Nanobody variants against cytidine deaminase

The target is cytidine deaminase, an enzyme that converts cytidine to uridine. The site combines its N-terminal helix with several strands and a neighbouring loop.

Target sequence: MLCRKAEEALENAYCPYSKYRVGAAVMTGSGKVYTGCNIENSSYGASNCGERTAVFNAVSSGERNLTAIAVFTDIGNPPPFPCGICRQVLSEFCGGDTPVIVFDGEKSVYNLTLEELLPYSFELKSES

Starting nanobody: QVQLVESGGGLVQPGGSLRLSCAASGFTIEDNYMTWVRQAPGKGPEWIADIILDYSTNRDDSTKGRFTISRDNAKNTLYLQMTSLKPEDTALYYCTALVFGLEEYYGARTYRGPGTQVTVSS

Modelled complex:
């Protein structure tokens, strides 16, 4: 359910600048699932990643507690690891032991905790 | 009640094949993150492969191309097809599940089975 919701959310992505579609889903402590997709802007600081969109949907619906996160892209390379800003937003509403499933259309699947994402976020920034 | 029960292990000669099964109850395997892991005596766990929806990854270079993860949704059973078995494949093989959104547990929980022994010896 969670991962299928992330996969489905990707179809609504607005990403004319990067062409990199991301769908995301978050599960909350009430058992509900909220989705989001990336929503880009010509001013990059105004862009919103899929996982932040999902968190904002959950929080603006009254949720405060995230218990699982899924992030998906259909093209891969790189896998859609949450960036530092997105990890900070996620950490406001859940602990470091919260599971984060990252998967992509190149058949990559990662089961990580929010705390474990630090090495992958660093690696993504140094992609060369 | 979440339960995982592996089967299909045993003694096999080098070059042989086995199919391991992991029968799951209490949740639907298609909707959840499933893995195969092995652990040889004196070593830490080795993550072989995982599957979610239609996506799977082989994590262990030594088994890539020889071991294939799959599932049968109608039987709620996870499989590991092993071919070209080598003595270094001798280990306890077990499945794990990260299960989302059980009604009594509004979150994700990890489960593992007791494992099935695979011994590759001439």
């Amino acid at each position: 359910m969670l991962c299928r919701k992330a996969e489905e959310a990707l179809e609504n992505a607005y990403c004319p600048y990067s062409k990199y579609r991301v769908g995301a889903a978050v599960m909350t402590g009430s058992g509900k699932v909220y989705t989001g997709c990336n929503i880009e802007n010509s001013s990059y600081g105004a862009s919103n990643c899929g996982e932040r969109t999902a968190v904002f949907n959950a929080v603006s619906s009254g949720e405060r507690n995230l218990t699982a996160i899924a992030v998906f892209t259909d093209i891969g390379n790189p896998p859609p690891f949450p960036c530092g800003i997105c990890r900070q937003v996620l950490s406001e509403f859940c602990g470091g032991d919260t599971p984060v499933i990252v998967f992509d259309g190149e058949k990559s699947v990662y089961n990580l905790t929010l705390e474990e994402l630090l090495p992958y976020s660093f690696e993504l920034k140094s992609e060369s | 009640q979440v339960q995982l029960v592996e089967s299909g292990g045993g003694l096999v000669q080098p070059g042989g094949s086995l199919r391991l099964s992991c029968a799951a109850s209490g949740f639907t395997i298609e909707d959840n993150y499933m893995t195969w892991v092995r652990q040889a005596p004196g070593k830490g766990p080795e993550w072989i492969a995982d599957i979610i929806l239609d996506y799977s990854t082989n994590r262990d270079d030594s088994t890539k191309g020889r071991f294939t993860i799959s599932r049968d949704n109608a039987k709620n059973t996870l499989y590991l097809q092993m071919t070209s078995l080598k003595p270094e494949d001798t280990a306890l093989y077990y499945c794990t599940a990260l299960v989302f959104g059980l009604e009594e547990y509004y979150g994700a929980r990890t489960y593992r089975g007791p494992g099935t022994q695979v011994t590759v010896s001439s």

Structures and binding changes alike come from computation, not from laboratory measurement. Numbering runs sequentially along each chain, without an antibody scheme. Each design is built from and compared with the incumbent, the best so far.

Q: Binder Asp50, in CDR2, rests against target Val109. Does D50Y give a better, worse or equivalent predicted binder?

A: A worse one, so the starting design stays. No reliable pose emerges; the ring may be too bulky here.

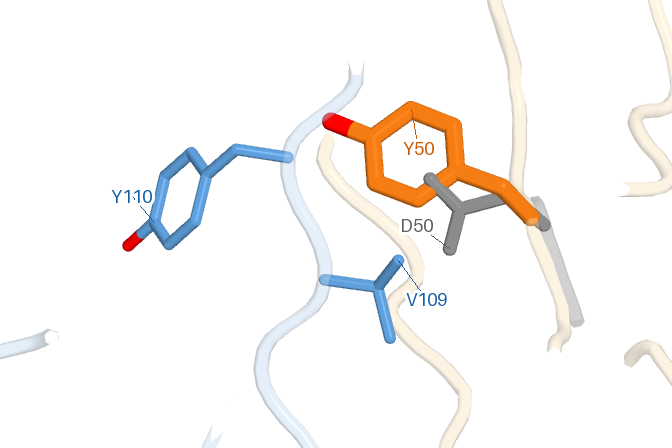
D50Y near target Val109 and Tyr110, with the old side chain gray, the new one orange and target residues blue. Each close-up shows one of several predicted models, with close polar atoms joined by dashes; some don't hold up in repeat predictions, and the text doesn't count them.

Q: Binder Tyr33, in CDR1, lies across target Ile101, Val109 and Asn111. In which direction does Y33L push predicted binding?

A: Sharply upward, making this the incumbent. Leu33 touches only Asn111, but binder Asp31 gains a salt bridge to target Arg4, and binder Asp50 a hydrogen bond to Asn111. Binder Asp54 and Arg59 lose hydrogen bonds. The smaller side chain probably lets the nanobody settle more favorably.

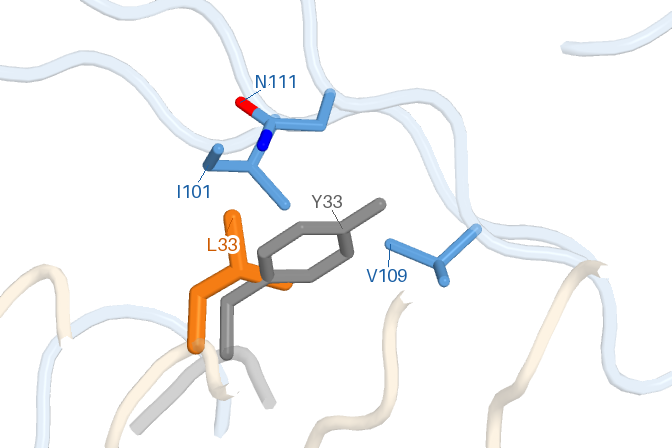
Y33L beside target Ile101, Val109 and Asn111.

Q: Binder Thr57, in CDR2, touches target Val109 and hydrogen-bonds to its backbone. Is T57V tolerated without loss of predicted affinity?

A: No, the predicted loss is large, and the pose becomes uncertain. Valine resembles threonine in shape, which points to the missing hydroxyl as the cause.

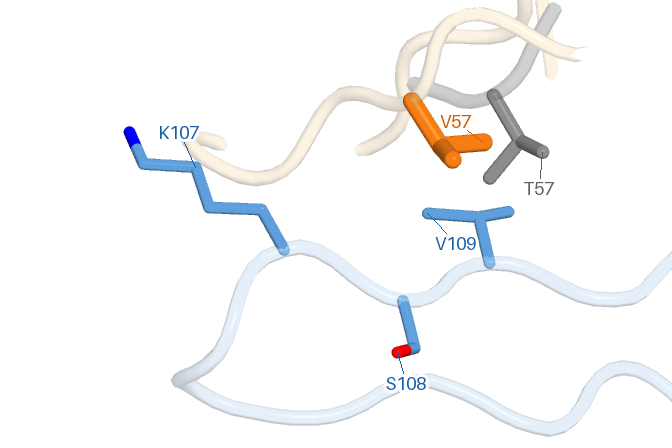
T57V beside target Lys107, Ser108 and Val109.

Q: Binder Asp31 (CDR1) forms a salt bridge with target Arg4, while binder Ser56 (CDR2) pairs backbone to backbone with target Lys107. Does D31M/S56E tend to improve or spoil modelled binding?

A: It spoils it badly, leaving no dependable pose. Methionine cannot keep the salt bridge, a plausible cost, but either change could be responsible.

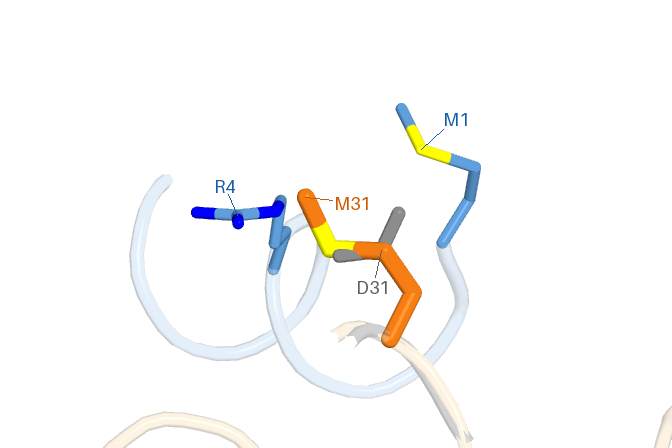
D31M, laid onto the incumbent's pose, near target Met1 and Arg4.

Q: Binder Thr57 bonds to the backbone of target Val109, and binder Tyr106 (CDR3) leans on target Ser30. Does T57I/Y106T damage predicted binding?

A: It does; predicted binding suffers. Ile57 touches target Val109 and Tyr110 without the hydrogen bond, while Thr106 keeps Ser30 and bonds to the backbone of target Gly29. Given T57V, the lost hydroxyl at 57 is the likelier cause.

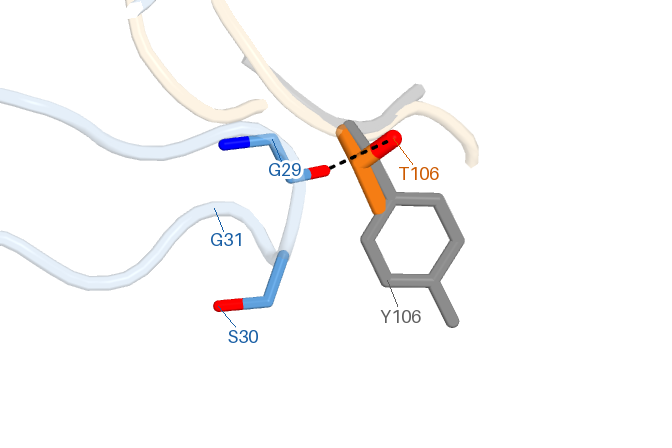
Y106T beside target Gly29, Ser30 and Gly31.

Q: Binder Leu53 (CDR2) sits against target Cys3 and Arg4, and binder Thr57 bonds to target Val109. Is L53F/T57I a better, worse or equivalent predicted binder?

A: A far worse one. Phe53 keeps the same partners, Ile57 again lacks the hydrogen bond, and binder Tyr55 stops packing against target Glu7. Extra bulk by the helix may compound the missing hydroxyl, though the changes are not separated.

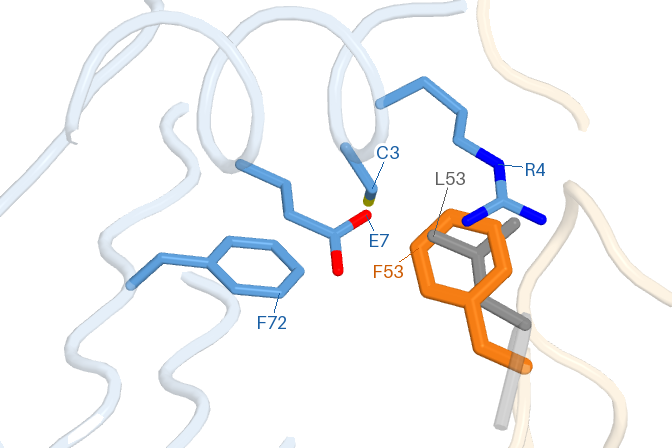
L53F among target Cys3, Arg4, Glu7 and Phe72.

Q: Binder Ser56 pairs with the backbone of target Lys107, and binder Phe100 (CDR3) covers target Leu2, Met27, Ala68 and Ile101. Which way does S56D/F100R push computed binding?

A: Steeply downward, with no trustworthy pose. Burying arginine's charge in a hydrophobic patch is probably costly, although Asp56 may contribute.

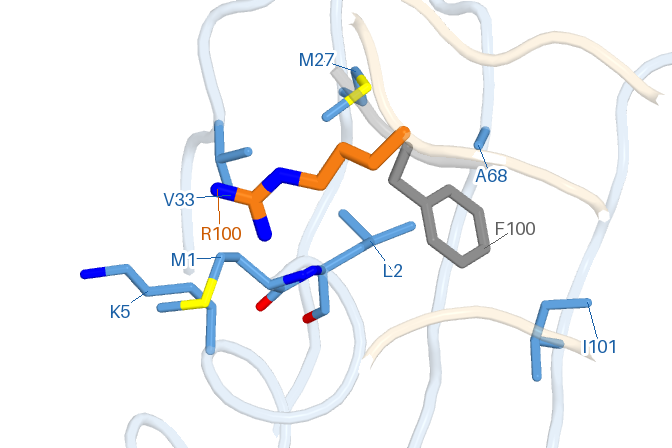
F100R, laid onto the incumbent's pose, near target Leu2, Lys5, Met27, Ala68 and Ile101.

Q: Binder Phe100 occupies that hydrophobic patch. Is F100Q tolerated without loss of predicted affinity?

A: Yes, predicted affinity is about unchanged, and the incumbent keeps Phe100. Gln100 gives up target Ala68 and Ile101, retains Leu2 and Met27, and hydrogen-bonds to the Leu2 backbone. That bond may offset the lost packing.

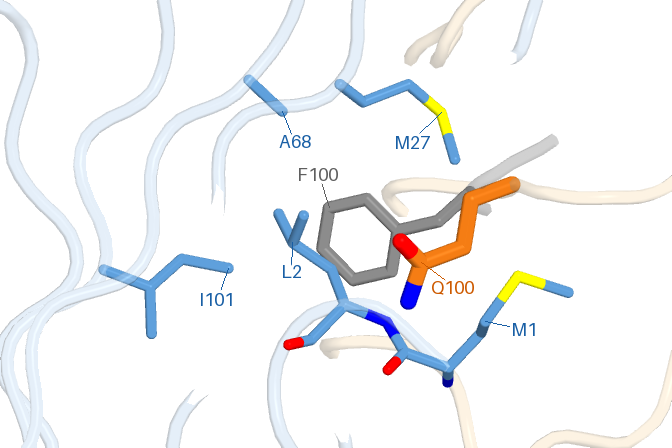
F100Q among target Leu2, Met27, Ala68 and Ile101.

Q: Binder Leu33 touches target Asn111. Does L33F tend to improve or spoil modelled binding?

A: It tends to spoil it. Phe33 also reaches target Ile101 and Val109, as tyrosine does, but binder Asp50 and Ser56 lose their hydrogen bonds. Both aromatics trail leucine, suggesting that a ring here keeps neighbours from seating well.

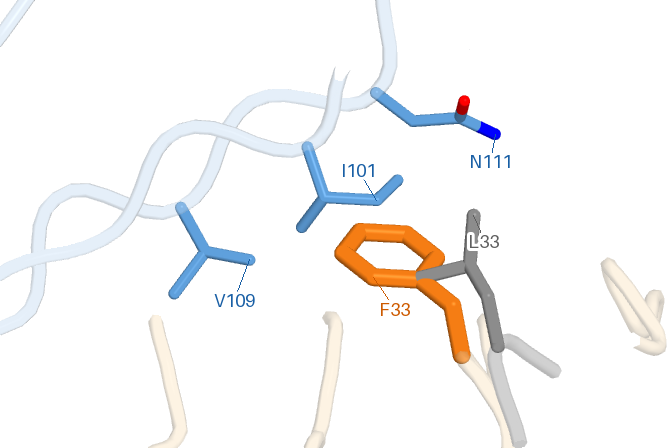
L33F beside target Ile101, Val109 and Asn111.

Q: Binder Leu53 meets Cys3 and Arg4 on the target helix. Does L53V damage predicted binding?

A: It does, severely, and the nanobody cannot be placed with confidence. Valine is shorter and branches closer to the backbone, so it may fail to reach the helix.

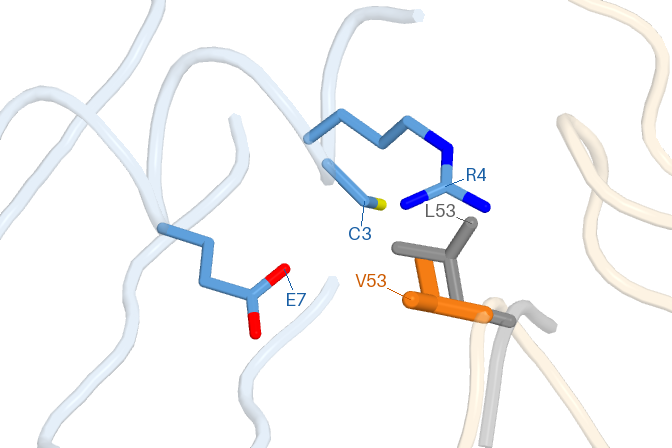
L53V beside target Cys3, Arg4 and Glu7.

Q: Binder Phe100 spans target Leu2, Met27, Ala68 and Ile101. Does F100V give a better, worse or equivalent predicted binder?

A: A much worse one. Val100 keeps only Leu2 and Met27, like glutamine, but adds no hydrogen bond. Hydrophobicity without reach seems insufficient here.

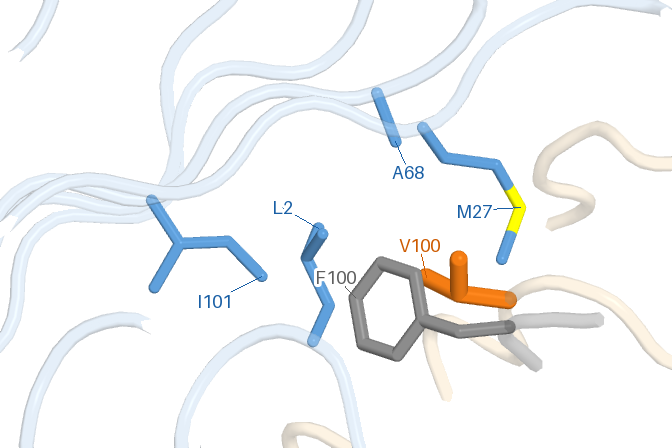
F100V among target Leu2, Met27, Ala68 and Ile101.

Q: Binder Tyr106 rests on Ser30 in the target loop. In which direction does Y106P push predicted binding?

A: Upward, and the change joins Y33L in the incumbent. Pro106 still touches Ser30, and binder Gly107 now pairs with the backbone of target Gly29. Binder Thr35 bonds to target Asn111, and binder Leu98 reaches target Ile101. Proline restricts the backbone and may hold CDR3 in a suitable shape.

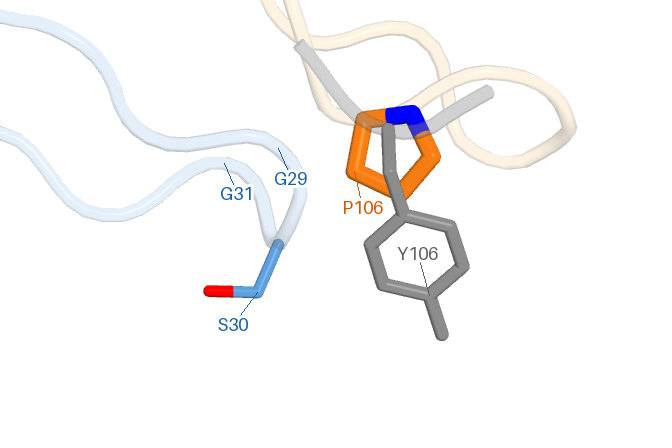
Y106P beside target Gly29, Ser30 and Gly31.

Q: Binder Ile52, in CDR2, bridges target Cys3 and Val109. Is I52D tolerated without loss of predicted affinity?

A: No, predicted affinity falls steeply. Asp52 touches only Cys3, and binder Asp50 and Gly107 lose their hydrogen bonds. A carboxylate probably pays heavily for shedding water between these nonpolar partners.

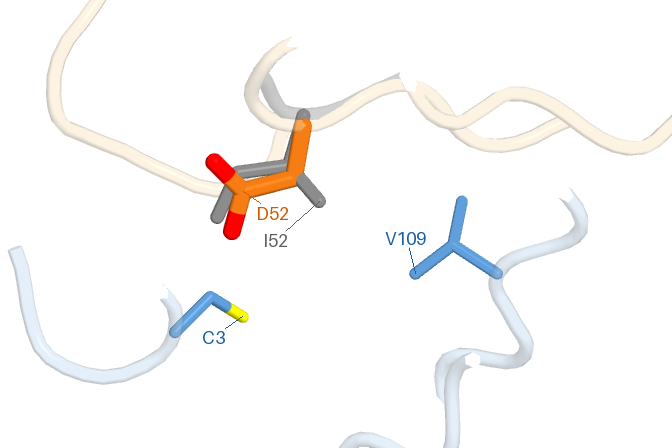
I52D beside target Cys3 and Val109.

Q: Binder Tyr55 (CDR2) hydrogen-bonds to target Glu7 and nestles among Phe72, Phe103, Lys107, Ser108 and Val109. Binder Ala108 (CDR3) makes a backbone hydrogen bond to target Thr67. Does Y55R/A108P tend to improve or spoil modelled binding?

A: It spoils it greatly. Arg55 loses Glu7 and brings positive charge close to target Lys107. Pro108 touches target Thr67 and Pro99 but lacks the hydrogen bond. Repulsion at 55 is a plausible cause, though this pair cannot establish it.

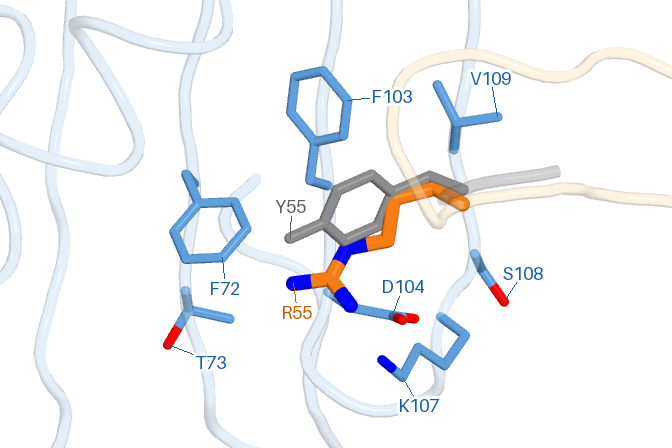
Y55R among target Phe72, Phe103, Lys107 and Val109.

Q: Binder Tyr55 offers its hydroxyl to target Glu7 and its ring to target Phe72 and Phe103. Does Y55K damage predicted binding?

A: It does; predicted binding weakens. Lys55 forms a salt bridge with Glu7 and keeps most neighbours, but binder Asp54 now lies near the similarly charged Glu7. A flexible chain probably fills this aromatic pocket less well than a ring.

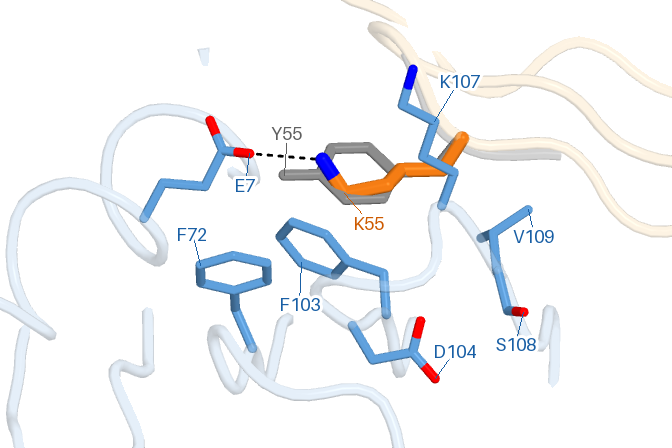
Y55K among target Glu7, Phe72, Phe103 and Lys107.

Q: Binder Ser56 pairs with the backbone of target Lys107. Is S56T a better, worse or equivalent predicted binder?

A: Roughly equivalent, so Ser56 stays. Thr56 keeps that pairing and adds another with target Val109. These bonds use only backbone atoms, which may explain why the extra methyl matters little.

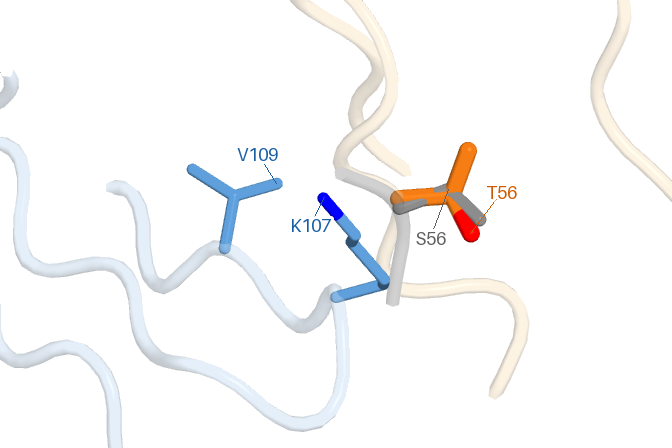
S56T beside target Lys107 and Val109.

Q: Binder Phe100 covers target Leu2, Met27, Ala68 and Ile101, while binder Ala108 touches and bonds to target Thr67. Which way does F100M/A108P push predicted binding?

A: Upward, and both changes enter the incumbent. Met100 keeps all but Ile101, and Pro108 trades the hydrogen bond for added contact with target Pro99. The contacts that binder Thr35, Leu98 and Gly107 gain with Y106P disappear, so contacts alone do not explain the improvement. Flexible methionine and a stiffer loop may fit well together, but neither can be credited alone.

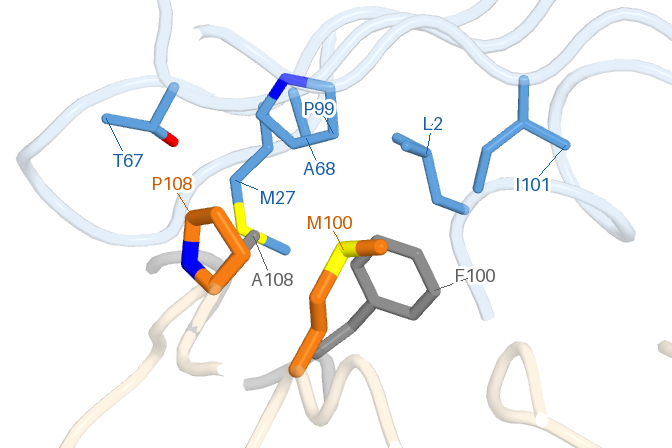
F100M/A108P among target Leu2, Met27, Thr67, Ala68, Pro99 and Ile101.

The best design overall is Y33L/F100M/Y106P/A108P. It has a confidently modelled interface and is predicted to bind far better than the start.

Final sequence: QVQLVESGGGLVQPGGSLRLSCAASGFTIEDNLMTWVRQAPGKGPEWIADIILDYSTNRDDSTKGRFTISRDNAKNTLYLQMTSLKPEDTALYYCTALVMGLEEYPGPRTYRGPGTQVTVSS

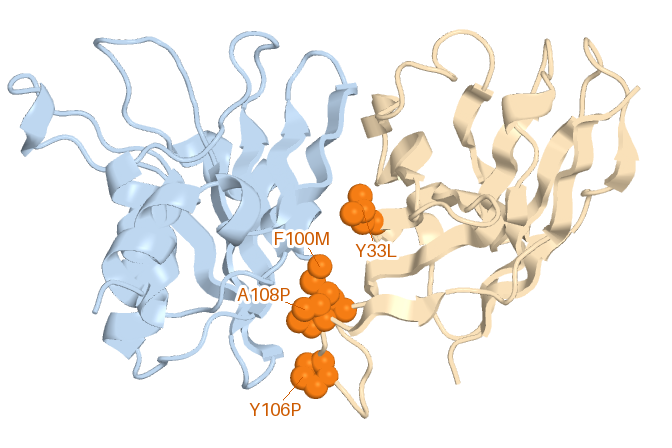
The final complex, with the target pale blue, the binder pale orange and side chains that differ from the start as orange spheres.

On this target, the predictions favor a closely fitted CDR2. Binder Ile52 and Leu53 supply aliphatic packing around target Cys3, binder Tyr55 fills the aromatic pocket while bonding to target Glu7, and binder Thr57 offers a hydroxyl to the backbone of target Val109. Binder position 56 accepts serine or threonine. In CDR1, they favor leucine at 33, with acidic Glu30 and Asp31 facing target Arg4. In CDR3, they favor a long, uncharged side chain at 100 and proline at 106, with Met100 and Pro108 best as a pair.

In the binder, the predictions argue against aromatic rings at 33 and 50, charge at 52 or 55, short valine at 53 or 100, and removing the hydroxyl at 57. Phenylalanine at 53 and arginine at 100 are also suspect, though each appears only alongside another change. A side chain that touches more of the target is not necessarily favored, especially when its neighbours lose hydrogen bonds.